Designing a minibinder for a SET domain-containing protein

Target, a SET domain-containing protein (possibly a single domain of it): MYRPLPNNLTIDKSKIDGLGLFATKKIDKNTNLGISHIKYKSGFFHQDYIRTPLGAFVNHSENPNCCLVRDGDLNYLKVIEDIKTNDELTTKYTLYQLGTKL

Starting binder: HRYRVETPDGRIVELTLLELAAYEGFGREDIEAYEREIGRPLTEEELREKVRFKSAFFDILFRRKGVSSFTDLEVSEEELREVERETEEILS

A model of the two together, with the target as the first chain:
Amino acid sequence: MYRPLPNNLTIDKSKIDGLGLFATKKIDKNTNLGISHIKYKSGFFHQDYIRTPLGAFVNHSENPNCCLVRDGDLNYLKVIEDIKTNDELTTKYTLYQLGTKL
Amino acid sequence: HRYRVETPDGRIVELTLLELAAYEGFGREDIEAYEREIGRPLTEEELREKVRFKSAFFDILFRRKGVSSFTDLEVSEEELREVERETEEILS
């Protein structure tokens, strides 16, 4: 069965913007959380990528605890510092990773 | 309207349509990009259609790939095109 989010993450109200991603347990630095974006030109969404629930809920921060890592057409959400239970996960988008802006 | 969703940590939350769209990976940025292209706001029905499509798309993709989450997924452009085509057929 398809699960939008892995078991170590959930959604909740963000202090940053709307809903955000939150850890349900401790997450070690360097953990790969999964695909946030897939480069793919879709006629359905009129976009050059497919966003996943991870990509849709992760909020931007100038002091992030995650980053986006590109591997070909895939962008992964990767943890860059230890995350405690109930911390909000955040990333900093760059123009070169997605070709889009927030 | 509000939509009931069970979160991964077992809570039942009530989401607006916009929040449900994000839960299927069609977030605010995706909506704004589409609205900019068409020159008008999406209607609620149009947004529901995109959410339904995205949900079906991911269900089909994960079934074909034999995985259950984006953590484990590897996929090619050809596979995505096949999944999109199948999704269109099922929802037509």

All structures here are computed, and every effect on binding is a prediction that no experiment has checked.

1. Binder Ala22 touches target Phe57, and binder Glu29 lies against target Arg51 and Leu102. Does pairing Ala22Pro with Glu29Ile improve or worsen binding? Result: It worsens predicted binding. Pro22 keeps its contact, while Ile29 leaves Arg51 for target Gln47. Proline may strain its helix, but either swap could be responsible. The starting design remains the parent, which only an improvement replaces.

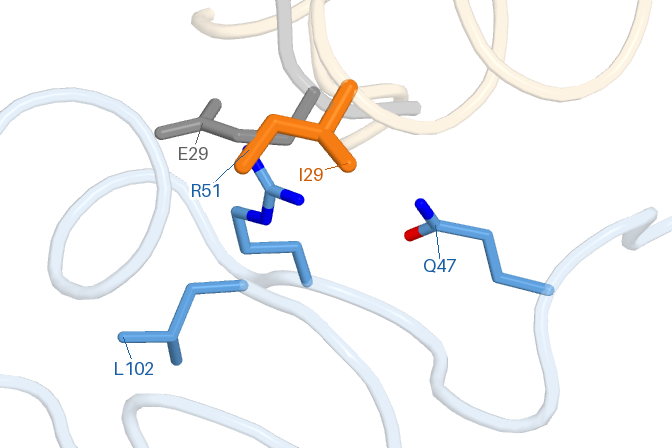
Glu29Ile with target Gln47, Arg51 and Leu102, showing the old side chain in gray, the new in orange and the target in blue. The close-ups each come from a single predicted structure, whose polar contacts are dashed; the description keeps to bonds found in a majority of the models.

2. Glu29Gln removes the binder's charge beside target Arg51 and Leu102. True or false: this variant would outperform the parent? Result: True, it is predicted to do so and becomes the parent. Gln29 hydrogen-bonds to Arg51. Binder Asp30 already forms a salt bridge with that arginine, so a neutral polar partner may suit it better than another acid.

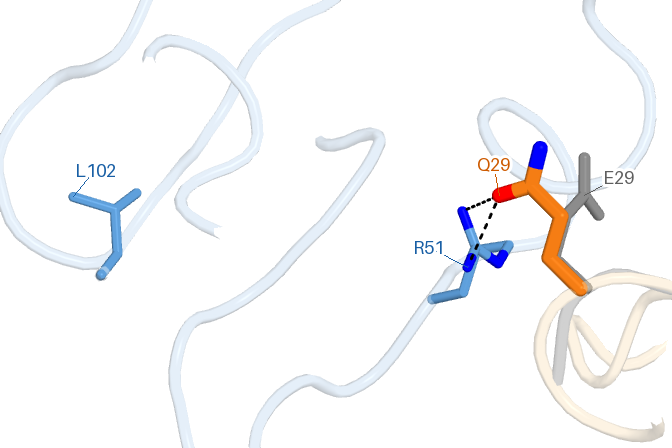
Glu29Gln with target Arg51 and Leu102.

3. Binder Glu37 touches target His46, and binder Glu84 hydrogen-bonds to target Tyr40, Ser42 and the backbone of Gly43 and Phe44. What happens if Glu37His and Glu84Lys are introduced? Result: Predicted binding falls sharply. The binder shifts, His37 has no lasting contact, and Lys84 pairs with target Asp73. That salt bridge may be poor compensation for the lost hydrogen bonds.

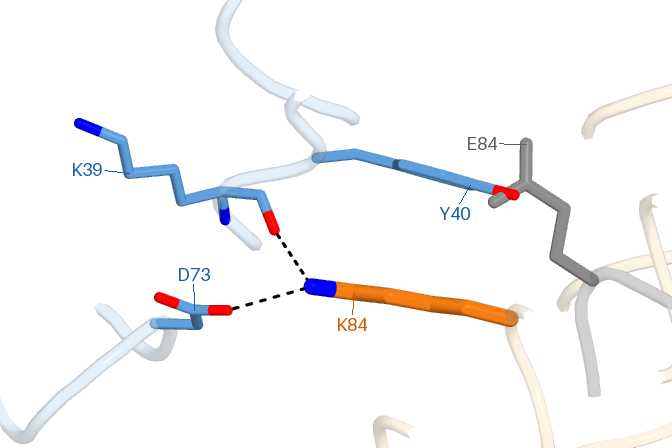
Glu84Lys with target Lys39, Tyr40 and Asp73, the old binder overlaid on the new pose.

4. Binder Phe70, in a loop, nestles among target Tyr2, Ile35, Thr52 and Pro53. Does Phe70His help or hurt? Result: It greatly worsens modelled binding. His70 touches only target Gly34, and the backbone hydrogen bond to Ile35 disappears. A smaller, polar ring probably fits this largely nonpolar patch poorly.

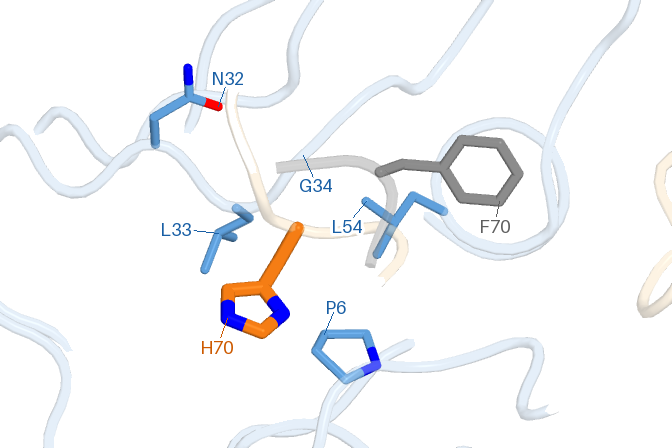
Phe70His with target Asn32, Leu33 and Gly34, the old binder overlaid on the new pose.

5. Binder Pro8, in another loop, rests on target Leu5, Leu9 and Thr10. True or false: Pro8Thr would beat the parent? Result: False, it is expected to underperform. Thr8 touches target Leu5 and Asn7 and bonds to the Leu9 backbone, but no longer lies against Leu9 or Thr10. Proline's rigid ring may hold the loop in a better shape.

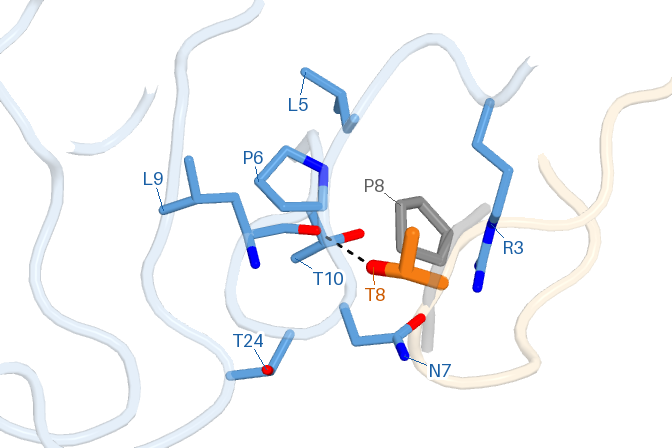
Pro8Thr with target Leu5, Asn7, Leu9 and Thr10.

6. Tyr23, in the binder's first helix, contacts target Pro4, Ile11 and Phe57. What does Tyr23Trp do to binding? Result: Predicted binding increases, and the swap is kept. Trp23 meets the same residues, and its larger ring probably covers their hydrophobic surface more fully.

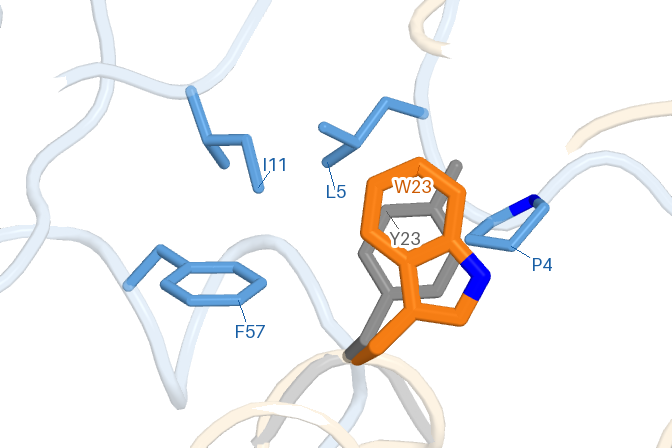
Tyr23Trp with target Pro4, Leu5, Ile11 and Phe57.

7. Lys54, in the binder's third helix, lies along target Phe45 and hydrogen-bonds to the backbone of target Arg51. Is binding better or worse with Lys54Met? Result: Much worse, by prediction. Met54 still touches Phe45 but cannot donate that bond, and binder Asp30 loses hold of target Gln47. Lysine's amino group appears to anchor this region.

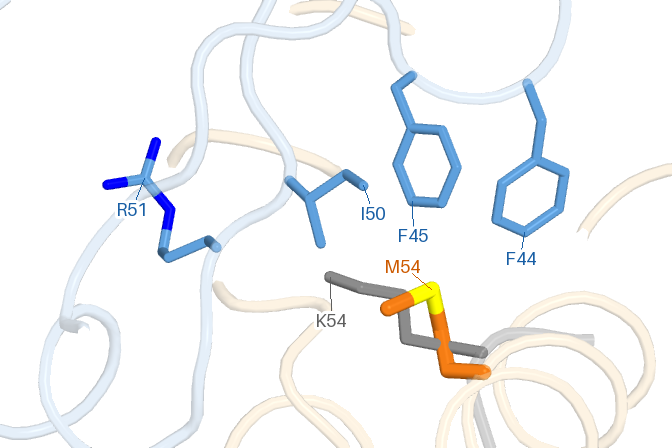
Lys54Met with target Phe44, Phe45, Ile50 and Arg51.

8. Binder Lys50 touches target Phe44 and Phe45 and bonds to the Phe44 backbone, while binder Asp59 only grazes target Tyr2. True or false: Lys50Ile with Asp59Arg would outperform the parent? Result: True in the model, and both swaps carry forward. Arg59 settles against Tyr2, whereas Ile50 loses the bond and hardly reaches Phe44. Arginine lying against an aromatic ring could explain the gain, but neither swap is tested alone.

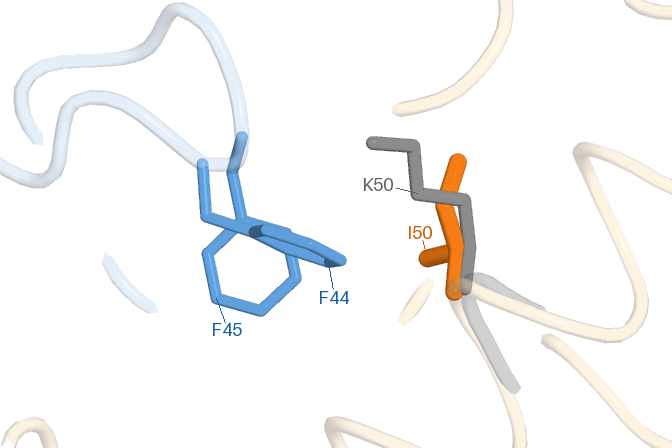
Lys50Ile with target Phe44 and Phe45.

9. Binder Phe70 now touches target Tyr2, Thr52 and Pro53, with a backbone bond to Ile35. What happens with Phe70Trp? Result: Predicted binding stays about level, so Phe70 remains. Trp70 keeps those contacts, leans on Ile35 and hydrogen-bonds to Tyr2. The site seems to accept a larger hydrophobic ring without rewarding it.

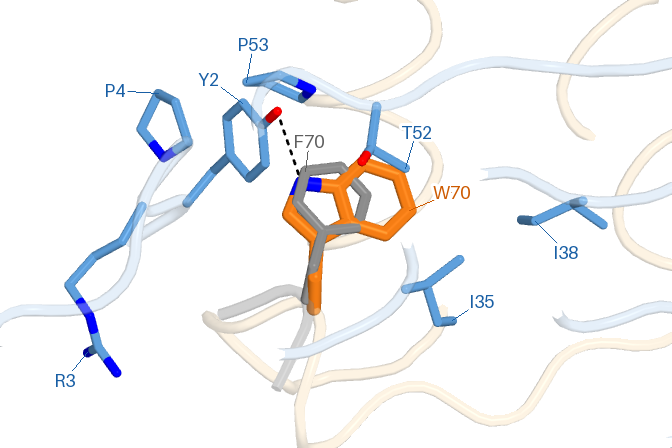
Phe70Trp with target Tyr2, Ile35, Thr52 and Pro53.

10. Binder Thr7, on a strand, skims target Thr10 and Ile11, and binder Phe62 touches target Tyr2. Do Thr7Gln and Phe62Tyr improve or worsen binding? Result: They worsen computed binding. Tyr62 keeps its contact and Gln7 bonds to Thr10 and the Ile11 backbone, but binder Pro8 and Asp9 lose interactions with Thr10. Glutamine may displace its neighbors, though Tyr62 could also contribute.

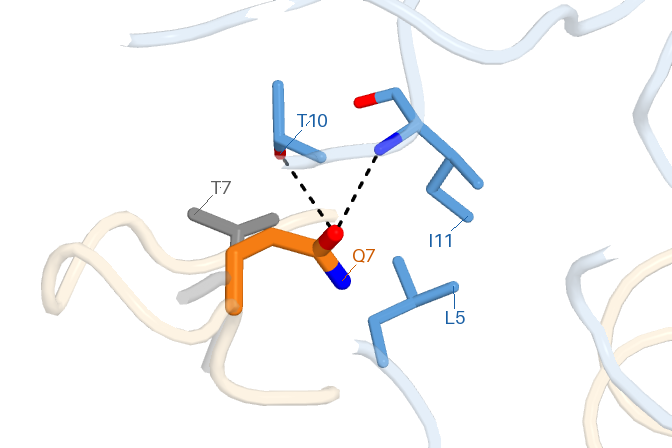
Thr7Gln with target Leu5, Thr10 and Ile11.

11. Glu49, in the binder's third helix, scarcely reaches target Phe44. True or false: Glu49Phe would beat the parent? Result: False, they roughly tie in prediction, and the swap is dropped. Binder Phe49 and Ile50 both now rest on Phe44, which suggests that covering this ring further adds little.

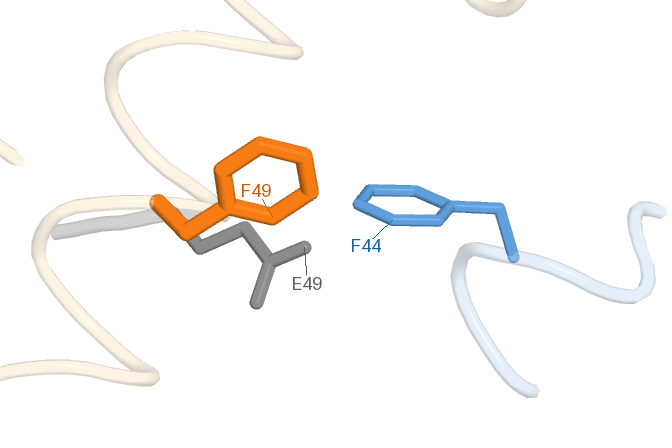
Glu49Phe with target Phe44.

12. Binder Trp23 covers target Pro4, Ile11 and Phe57, and binder Ser68 shares a backbone bond with target Arg3. What follows from Trp23Leu plus Ser68Lys? Result: Expected binding drops steeply. Lys68 preserves the bond, but Leu23 reaches only Phe57. Lost hydrophobic coverage is the likelier cause, although this step does not isolate it.

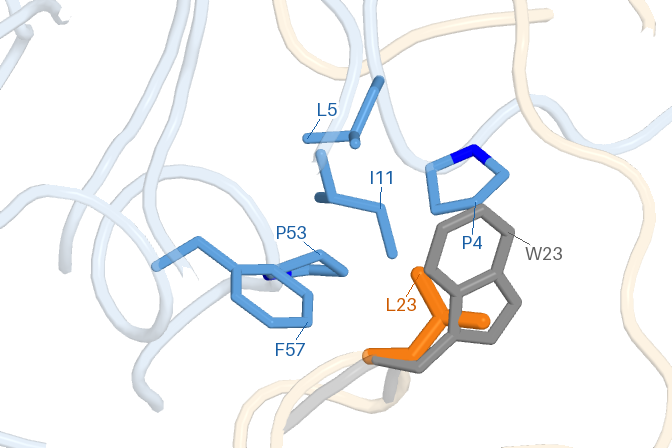
Trp23Leu with target Pro4, Ile11, Pro53 and Phe57.

13. Binder Asp30 hydrogen-bonds to target Gln47 and pairs with target Arg51, while binder Trp23 sits on its hydrophobic patch. Does Trp23Leu with Asp30Thr help or hurt? Result: It badly hurts predicted binding. Leu23 loses target Ile11, and Thr30 merely touches Gln47, with no hydrogen bond or salt bridge. Both losses plausibly matter.

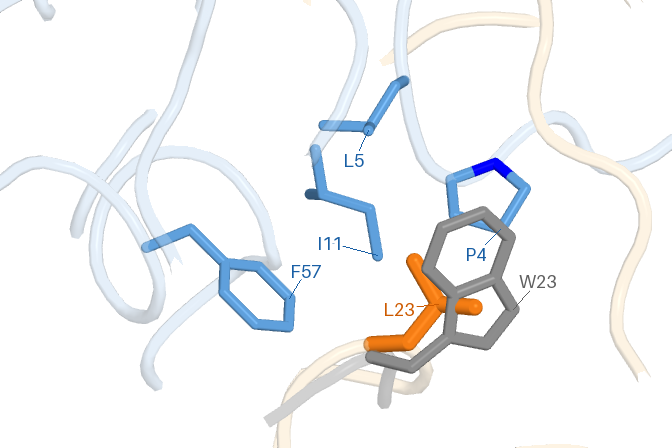
Trp23Leu with target Pro4, Leu5, Ile11 and Phe57.

14. Leu80 and Arg81, in the binder's fourth helix, both lean on target Tyr40. True or false: Leu80His with Arg81Gln would outperform the parent? Result: False, it is predicted to fall far short. Both still touch Tyr40, and His80 adds target Ile38, so local contacts do not explain the drop. Farther away, binder Phe70 loses its backbone bond to target Ile35.

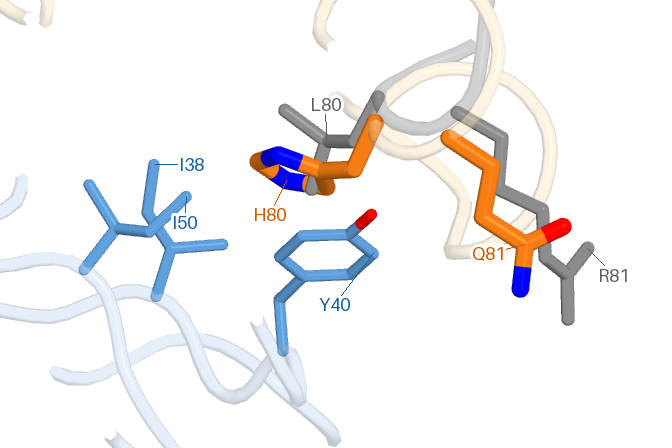
Leu80His and Arg81Gln with target Ile38, Tyr40 and Ile50.

15. Binder Glu19 touches target Leu19, and binder Leu80 touches target Tyr40. What happens with Glu19Asn and Leu80Arg? Result: Modelled binding decreases greatly. Both contacts persist and Arg80 bonds to the backbone of target Lys39, but binder Asp30 loses its bond to target Gln47. Together with step 14, this hints that position 80 prefers a nonpolar side chain, though each step includes another swap.

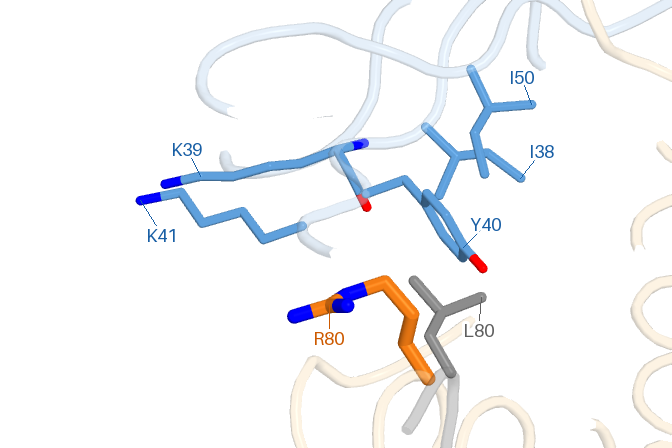
Leu80Arg with target Ile38, Lys39, Tyr40 and Ile50.

16. Glu37, in the binder's second helix, rests against target His46. Does Glu37Tyr improve or worsen binding? Result: Neither, it looks neutral in the model, and the parent stands. Tyr37 also rests on His46, so this contact probably does not need a negative charge.

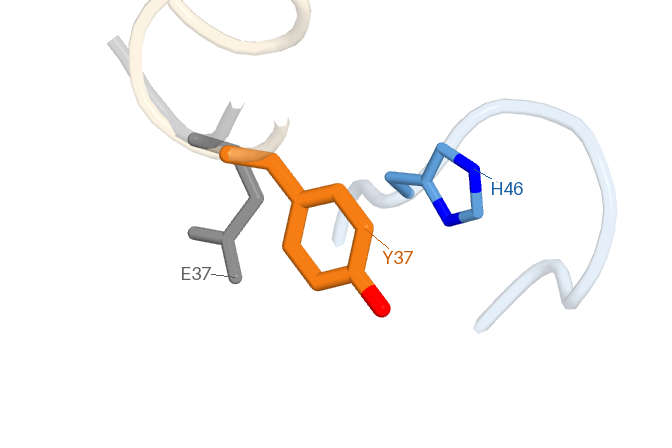
Glu37Tyr with target His46.

17. Binder Leu15 brushes target Ile11 and Leu19, and binder Phe53 meets target Phe44 and Phe45. True or false: Leu15Arg with Phe53Met would beat the parent? Result: False, predicted binding is far weaker. Arg15 finds no stable partner, Met53 loses Phe45, and binder Pro8 leaves its usual patch. A thinner aromatic cluster or a charge near nonpolar residues could be responsible.

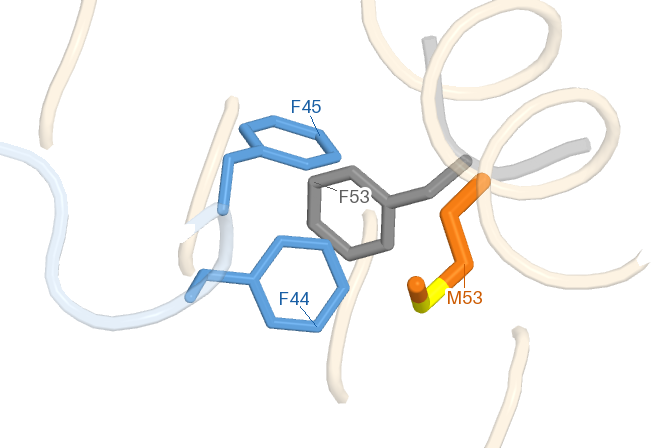
Phe53Met with target Phe44 and Phe45.

18. Suppose Glu37His alone changes the binder's contact with target His46. What happens to binding? Result: It is predicted to stay roughly put, so Glu37 remains. His37 touches and hydrogen-bonds to His46 without evident benefit. This points to Glu84Lys as the likely problem in step 3, although the parent there differs.

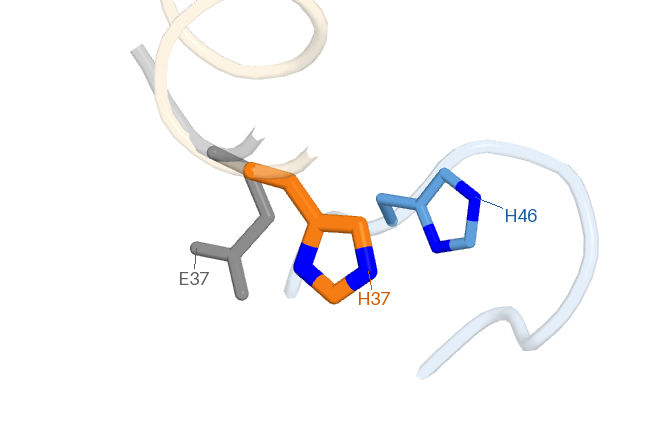
Glu37His with target His46.

19. Binder Thr71 touches target Leu33 and bonds to its backbone, while binder Arg81 leans on target Tyr40. Do Thr71Phe and Arg81Trp help or hurt? Result: Neither, computed binding is about the same, and they are not kept. Phe71 moves onto target Asn32 and Gly34, the Trp81 backbone bonds to Tyr40, and binder Phe70 loses its bond to target Ile35. Gains and losses may cancel.

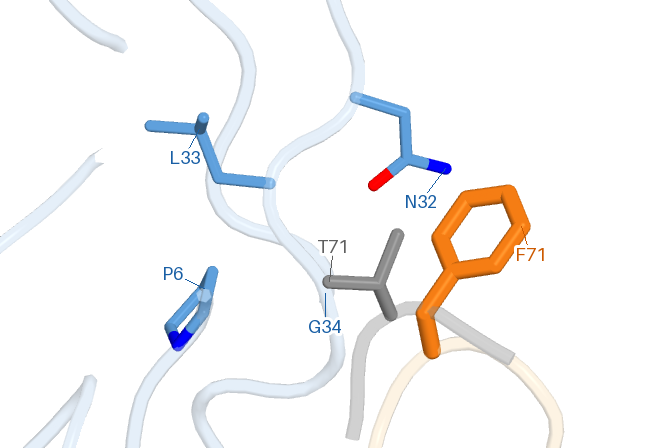
Thr71Phe with target Pro6, Asn32, Leu33 and Gly34.

The best design carries Tyr23Trp, Glu29Gln, Lys50Ile and Asp59Arg. Its interface is modelled with confidence, and it is predicted to bind far better than the starting binder.

Final binder: HRYRVETPDGRIVELTLLELAAWEGFGRQDIEAYEREIGRPLTEEELREIVRFKSAFFRILFRRKGVSSFTDLEVSEEELREVERETEEILS

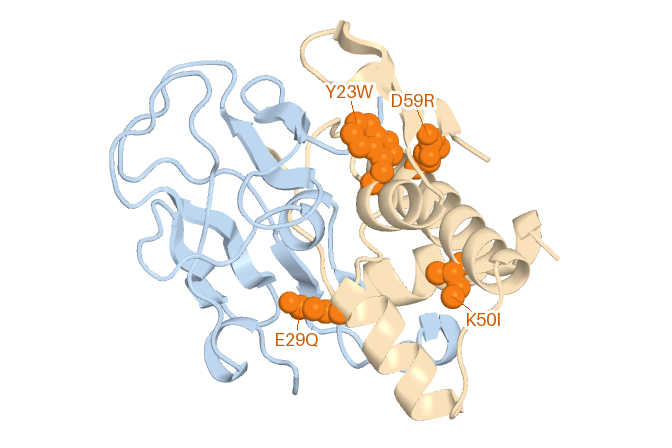
The final complex, with the target in pale blue, the binder in pale orange and the side chains that differ from the start as orange spheres.

What does this target want from a binder? The predictions favor large rings on its hydrophobic patches: tryptophan at binder position 23 over target Pro4, Ile11 and Phe57, and phenylalanine or tryptophan at 70 beside target Tyr2 and Pro53. Around target Arg51 they favor binder Gln29 as a neutral hydrogen-bond partner and binder Lys54 as a donor to the backbone. They also prefer proline to threonine at binder position 8. Paired swaps give less certain support for the binder's acidic Asp30 and Glu84, its nonpolar Phe53 and Leu80, and Ile50 together with Arg59.

The predictions argue against smaller side chains at binder positions 23 and 70, against removing the amino group at 54, and probably against positive charge at 80 or 84. Binder positions 37 and 49 tolerate the aromatic swaps tried but gain nothing from them, so an added contact alone is no reason to expect tighter binding.